# Design review: a nanobody against an ACT domain-containing protein

The target is an ACT domain-containing protein.

Target sequence: MKLKQISVFLENRKGRLKNAIHALSEAGINIRALSIADTSEFGILRMIVSDPELARRALEERNFVVRVNDVIAVEVPDEPGGLDGILGVLTDHDINVEYIYAFVEKKGEKAVVVIRTEDVDEGIRALEDAGIPVLSSDDILIL

Starting nanobody, numbered sequentially along the chain: QVQLVESGGGLVQPGRSLRLSCAASGYLFDDDIIAWYRQAPGKQRELVASIFGVDGITYADSVKGRFTISRDNGKNTVYLQMNSLKPEDTAVYYCNVEIRGYWGQGTQVTVSS

Predicted starting complex, target first:
Amino acid sequence: MKLKQISVFLENRKGRLKNAIHALSEAGINIRALSIADTSEFGILRMIVSDPELARRALEERNFVVRVNDVIAVEVPDEPGGLDGILGVLTDHDINVEYIYAFVEKKGEKAVVVIRTEDVDEGIRALEDAGIPVLSSDDILIL
Amino acid sequence: QVQLVESGGGLVQPGRSLRLSCAASGYLFDDDIIAWYRQAPGKQRELVASIFGVDGITYADSVKGRFTISRDNGKNTVYLQMNSLKPEDTAVYYCNVEIRGYWGQGTQVTVSS
Repeated sequence: MKLKQISVFLENRKGRLKNAIHALSEAGINIRALSIADTSEFGILRMIVSDPELARRALEERNFVVRVNDVIAVEVPDEPGGLDGILGVLTDHDINVEYIYAFVEKKGEKAVVVIRTEDVDEGIRALEDAGIPVLSSDDILIL
Repeated sequence: QVQLVESGGGLVQPGRSLRLSCAASGYLFDDDIIAWYRQAPGKQRELVASIFGVDGITYADSVKGRFTISRDNGKNTVYLQMNSLKPEDTAVYYCNVEIRGYWGQGTQVTVSS
């Protein structure tokens, strides 16, 4: 099953990031991974959270504009070249990687990264064909 | 690997309307921020309007109430409806995918008597 990412539109206003994080805290939602991408005008807060639907509702109640997107979570060997190997599989299948970010906690001794691709289903198929485990939403809950 | 092509510019009289289109080839995400910018001669490029997905919309104060940004259901074309055009709206208009950094080549809008 594809992993769900929450994308939150951040206006160029003081305190908007803190307000979004606070809303999740009040709803009892754990943030497993996050990344912020911004320009001088805008920001996008991307997150993997314990309860995506509750997170979406909590944020929308605070007038945030929110999207829920499909992304890939993979274990990365904690050794030189681990991530390079994973990206190599995607590149060999002509699958473009748009962005990557990491989970706060490891799964055992392995890092976990989030990968956004244009075609998530093809990305998952390529990784699985190469013997690379793709984490489900249930796998993320027990981290 | 997104290519953006703007169209719909032209020469119009003050008070008239134009509709700009930004057609994307390649993949646009449903959480991309698509923006229209404009640049007049001798001025810095400025934000005109933006849309996050289909509804997270912002406008520059100078165009509020006159300009409308929208994105079609196919999600690969973004529009800028420009009503009540003023000479001050004269510029090259560019569309852009924020963060990912793709820009079109621009379309000229000239508002003159």

All structures and binding outcomes here are computed predictions, not measurements.

## Step 1: Asparagine in place of Tyr27

In a word, the prediction for this substitution is neutral. In CDR1, tyrosine rests against target Glu118 and hydrogen-bonds to its backbone. Asparagine does both and adds a bond from its own backbone, suggesting that the ring is dispensable. The starting design remains the current lead.

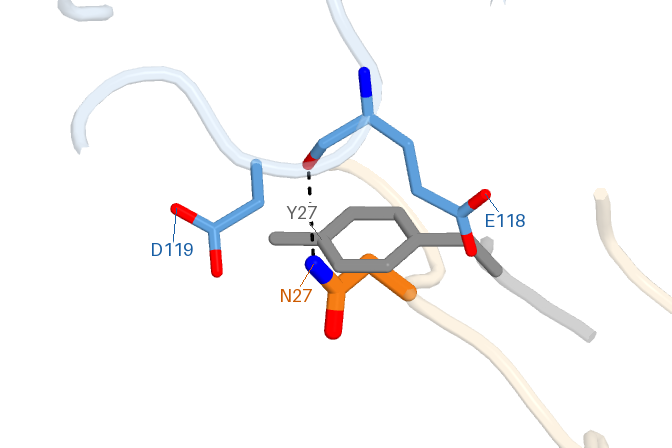
Asparagine (orange) in place of Tyr27 (gray), with target Glu118 and Asp119 (blue). Throughout, dashed lines are the polar contacts of just the one model drawn; the text counts only contacts that most of the models share.

## Step 2: Alanine in place of Asp55

The alanine variant's computed affinity is on par with the current lead, so aspartate stays. Either side chain at this CDR2 position only grazes target Val65, and the charge appears to contribute little.

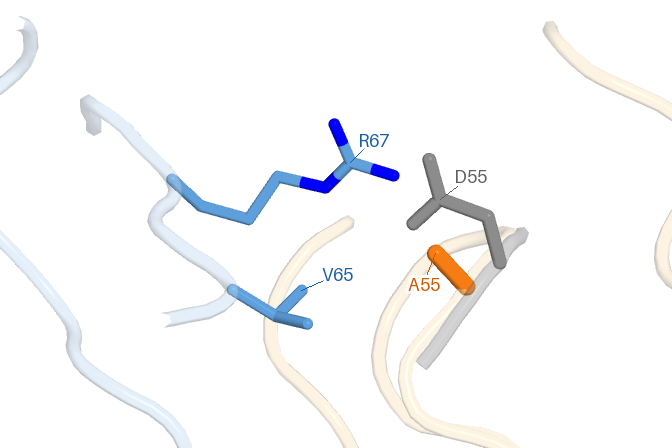
Alanine in place of Asp55, with target Val65 and Arg67.

## Step 3: Tryptophan in place of Asp31

The short version for tryptophan here: far worse predicted binding. This CDR1 aspartate forms a salt bridge with target Arg116, hydrogen-bonds to target Ser7 and lies against target Arg67. The variant cannot be placed reliably, so lost charge and added bulk are only plausible causes.

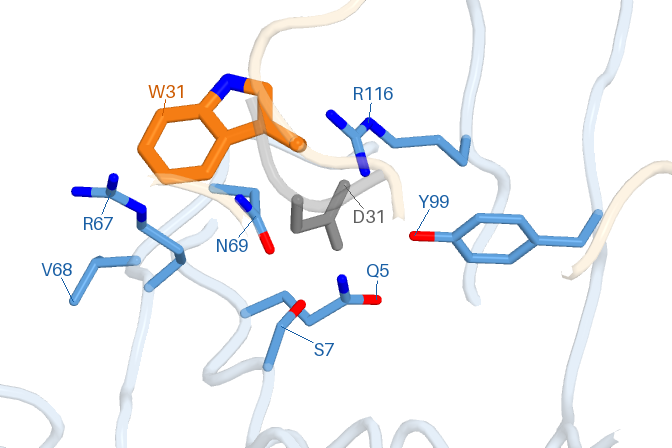
Tryptophan in place of Asp31, overlaid on the earlier pose, with target Ser7, Arg67 and Arg116.

## Step 4: Tyrosine in place of Ile33

Summed up briefly, the prediction for tyrosine is much worse. Ile33, in CDR1, sits on a hydrophobic patch formed by target Phe9, Phe42 and Ile44. No dependable binding arrangement emerges for the variant, perhaps because a long, polar-tipped ring fits poorly where a compact branched chain sat.

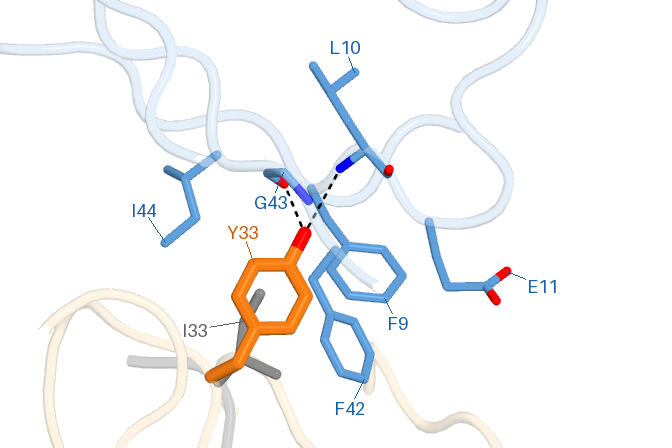
Tyrosine in place of Ile33, with target Phe9, Phe42 and Ile44.

## Step 5: Phenylalanine in place of Tyr27, proline in place of Ile33

Modelled affinity for this pair falls far below the current lead. The original residues touch target Glu118 and the hydrophobic patch respectively, while the variant's contacts are uncertain. Proline may distort CDR1 or cover the patch poorly, but the two effects cannot be separated.

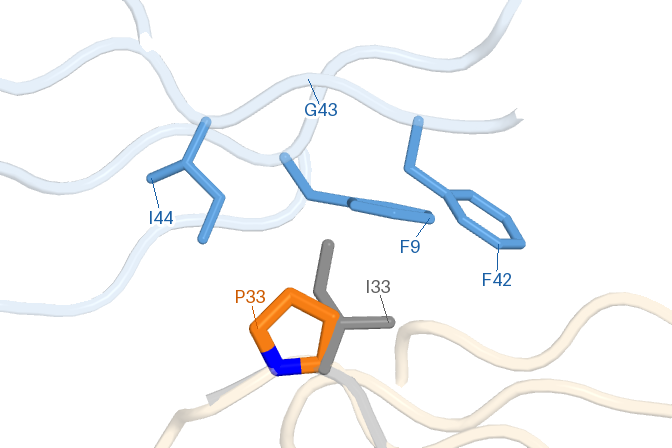
Proline in place of Ile33, overlaid on the earlier pose, with target Phe9, Phe42 and Ile44.

## Step 6: Glycine in place of Phe52

In short, expect far weaker binding with glycine. The CDR2 phenylalanine spans target Ser7, Phe9, Ile44, Val65 and Arg67, all on strands. Without it the nanobody finds no convincing position, probably because glycine leaves that surface uncovered and loosens the loop.

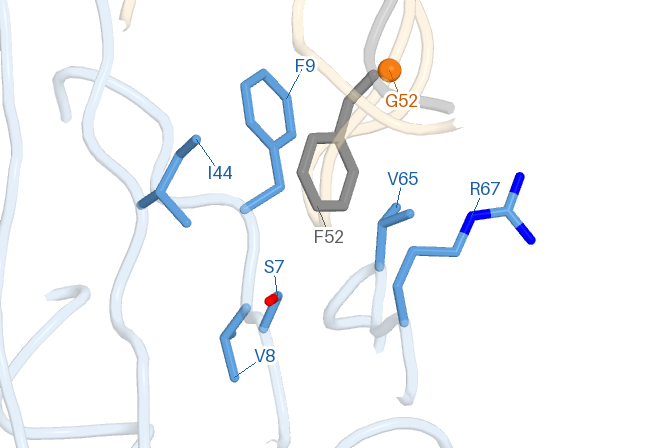
Glycine in place of Phe52, overlaid on the earlier pose, with target Phe9, Ile44, Val65 and Arg67.

## Step 7: Glycine in place of the binder's Glu98

One word covers this prediction: better. The CDR3 glutamate presses against target Phe42, whereas glycine only brushes that ring and target Thr39. Binder framework residue Tyr37 also gains a hydrogen bond to target Glu41.

Removing a carboxylate beside an aromatic ring and an acidic loop may let the surfaces settle together. This variant becomes the current lead.

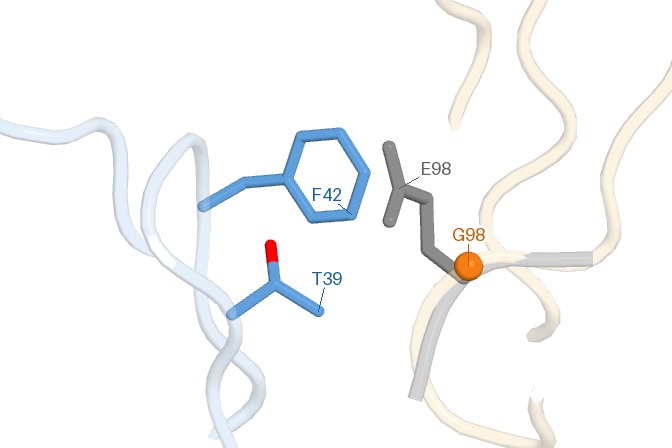
Glycine in place of binder Glu98, with target Thr39 and Phe42.

## Step 8: Proline in place of Asp31

The proline variant's predicted affinity drops steeply relative to the current lead. Its placement is unresolved, but proline cannot reproduce aspartate's salt bridge to target Arg116, and it restricts the backbone. As with tryptophan, losing the carboxylate is a likely factor.

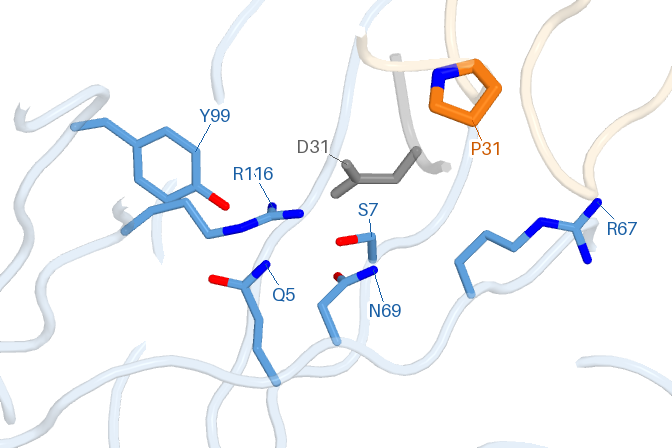
Proline in place of Asp31, overlaid on the earlier pose, with target Ser7, Arg67 and Arg116.

## Step 9: Isoleucine in place of Gly53

The short version for isoleucine: weaker expected binding. Glycine in CDR2 scarcely reaches target Arg67, while isoleucine packs against it, and binder Tyr27 picks up a hydrogen bond to the backbone of target Glu118. These added contacts do not explain the decline. Glycine stays.

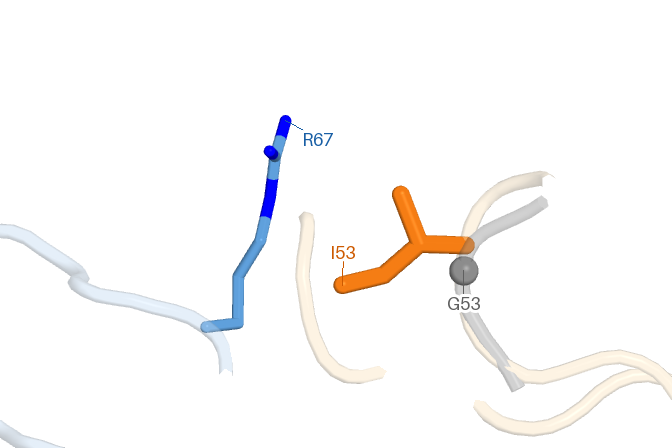
Isoleucine in place of Gly53, with target Arg67.

## Step 10: Tyrosine in place of Phe29, glutamate in place of Val54

In a word, this pair is predicted to be better. In CDR1, tyrosine keeps phenylalanine's packing against target Glu98, Arg116, Thr117 and Glu118, and adds a hydrogen bond to the Glu118 backbone. In CDR2, valine skims target Arg67, while glutamate makes no lasting contact.

The new bond could help, as could negative charge near an arginine, but neither substitution is tested alone. Both enter the current lead.

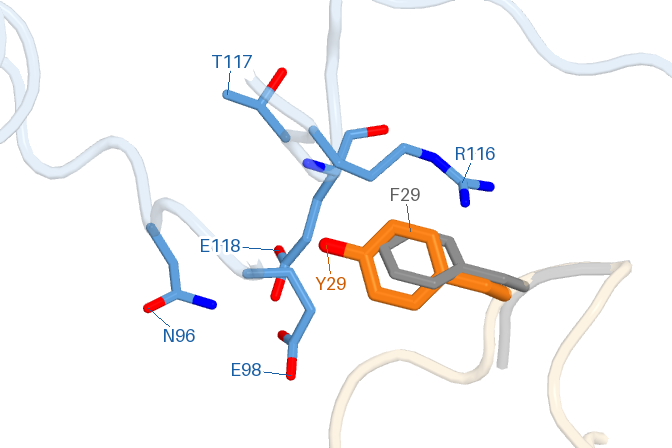
Tyrosine in place of Phe29, with target Glu98, Arg116, Thr117 and Glu118.

## Step 11: Glutamate in place of Asp55

Computed affinity with glutamate is about level with the current lead. The longer acid makes the same glancing contact with target Val65, consistent with this position's indifference to alanine. The substitution is not kept.

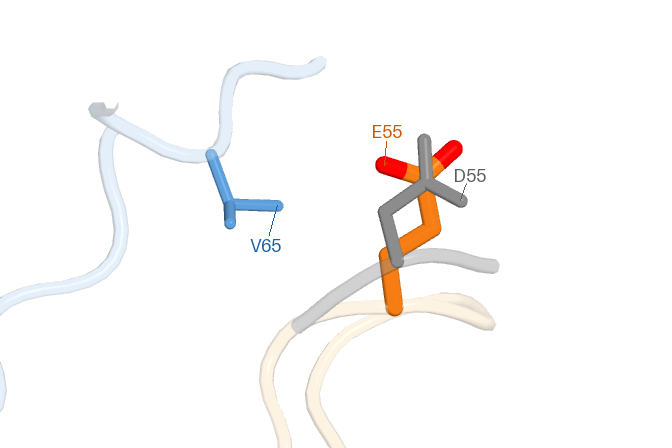
Glutamate in place of Asp55, with target Val65.

## Step 12: Tryptophan in place of Ile33

In brief, expect much poorer binding with tryptophan. It still touches target Phe9 and Phe42 but loses isoleucine's contact with target Ile44. Binder Leu47 and Thr58 also lose their packing on target Glu41 and Phe9, respectively. Together with the tyrosine result, this suggests that large rings here wedge the surfaces apart.

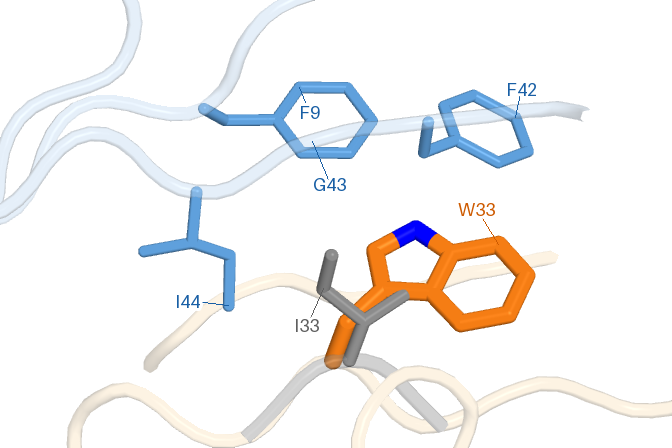
Tryptophan in place of Ile33, with target Phe9, Phe42 and Ile44.

## Step 13: Proline in place of Ser50

The one-word prediction for proline here is better. Serine in CDR2 hardly meets target Phe9 and Phe42, whereas proline sits against Phe9, where a small nonpolar ring plausibly suits the aromatic surface.

CDR1 contacts shift too, and may contribute. Binder Asp31 trades packing on target Ser7 and Arg67 for packing on target Ile44 and a salt bridge with target Arg46. Binder Tyr29 hydrogen-bonds to target Asn96 instead of the Glu118 backbone. Proline joins the current lead.

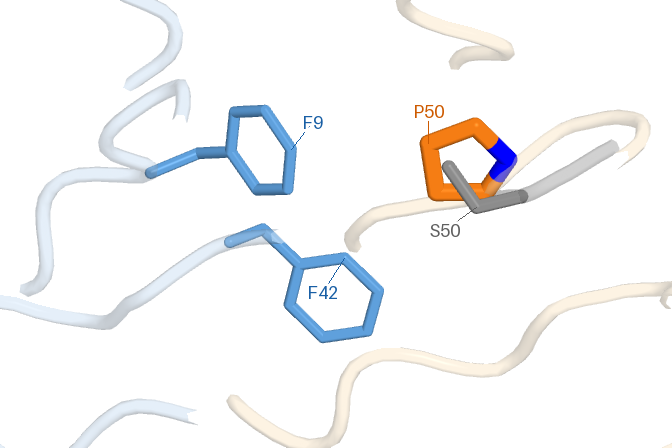
Proline in place of Ser50, with target Phe9 and Phe42.

## Step 14: Asparagine in place of Asp31, threonine in place of Glu54

This variant's modelled affinity declines sharply from the current lead. Asparagine hydrogen-bonds to target Ser7, Arg46, Asn69 and Tyr99 but lacks aspartate's salt bridges to target Arg46 and Arg116. Threonine brushes target Arg67, where glutamate had no stable partner. Binder Tyr29 also loses contact with target Asn96, Arg116 and Thr117.

Lost charge at position 31 would fit the other results there, although threonine may share responsibility.

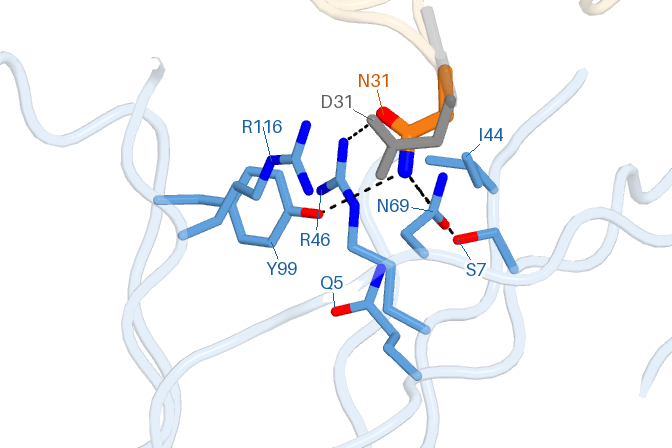
Asparagine in place of Asp31, with target Ser7, Arg46, Asn69, Tyr99 and Arg116.

## Step 15: Alanine in place of Gly53, glutamate in place of Asp55

The short version for this pair: no real change in predicted binding. Alanine meets target Arg67 more fully than glycine, and glutamate just reaches target Val65, which aspartate no longer steadily touches. Binder Asp30 gains a salt bridge to target Arg67, while binder Tyr29 loses its bond to target Asn96. These changes may offset one another, and neither substitution is kept.

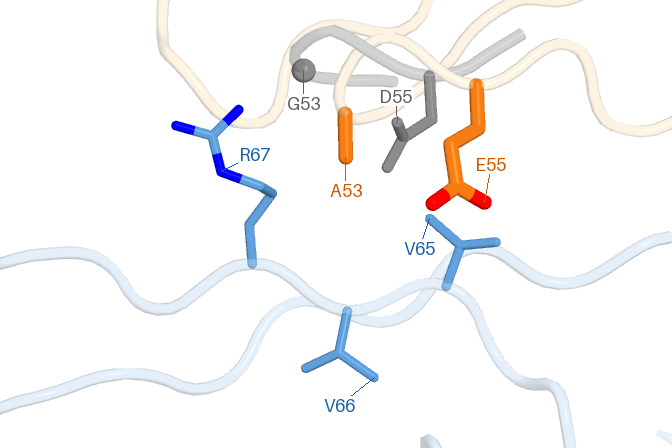
Alanine in place of Gly53 and glutamate in place of Asp55, with target Val65, Val66 and Arg67.

## Step 16: Tyrosine in place of Asp31

Summed up, the prediction for this tyrosine is far worse. It lies against target Asn69, Tyr99 and Arg116 and hydrogen-bonds to that arginine, but aspartate's salt bridges are gone. Binder Tyr27 and Tyr29 also lose their hydrogen bonds to target Glu118 and Asn96. Neutral contacts again seem unable to replace the charge.

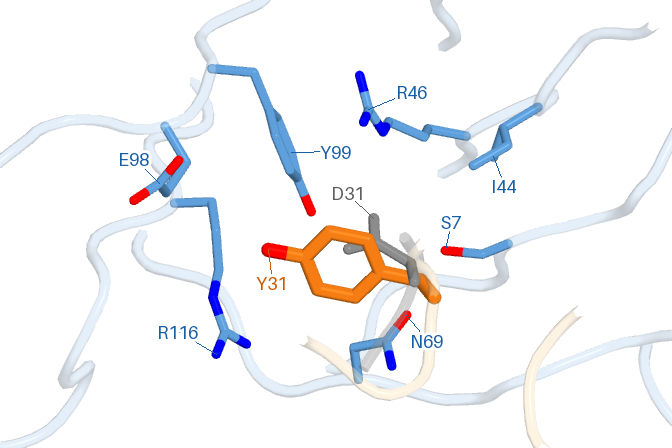
Tyrosine in place of Asp31, with target Arg46, Asn69, Tyr99 and Arg116.

## The resulting design and what the target favors

The best design is the lead from step 13, carrying Tyr29, Pro50, Glu54 and Gly98. It is predicted to bind far better than the starting nanobody, with a confidently modelled interface.

Final sequence: QVQLVESGGGLVQPGRSLRLSCAASGYLYDDDIIAWYRQAPGKQRELVAPIFGEDGITYADSVKGRFTISRDNGKNTVYLQMNSLKPEDTAVYYCNVGIRGYWGQGTQVTVSS

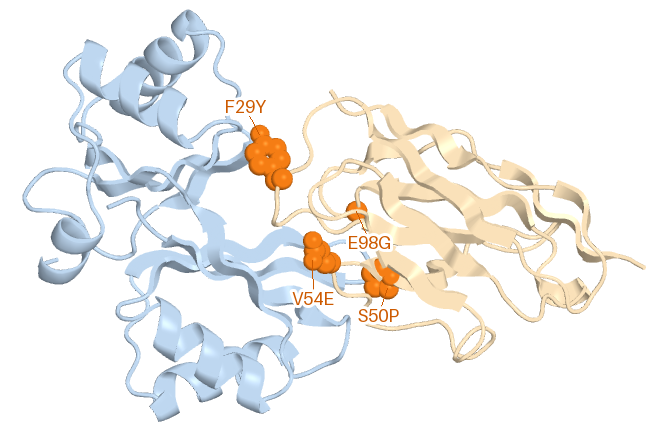
The final complex, with the target pale blue, the binder pale orange and the substituted side chains as orange spheres.

The predictions favor aspartate at binder position 31, paired with target Arg46 and Arg116. Around it, binder Asp30 also pairs with target Arg116, binder Arg100 pairs with target Glu98, and an aromatic ring at position 29 covers target Arg116 through Glu118.

Over target Phe9, Phe42 and Ile44, they favor closely fitted nonpolar side chains: the binder's broad Phe52, branched Ile33 and compact Pro50, supported by Leu47 and Ile99. Glycine is preferred to glutamate at binder position 98, near target Phe42.

Binder position 55 tolerates alanine or glutamate, and position 27 tolerates asparagine, without predicted gain. The predictions argue against removing the charge at 31, placing large rings at 33, stripping the ring from 52 or adding isoleucine's bulk at 53.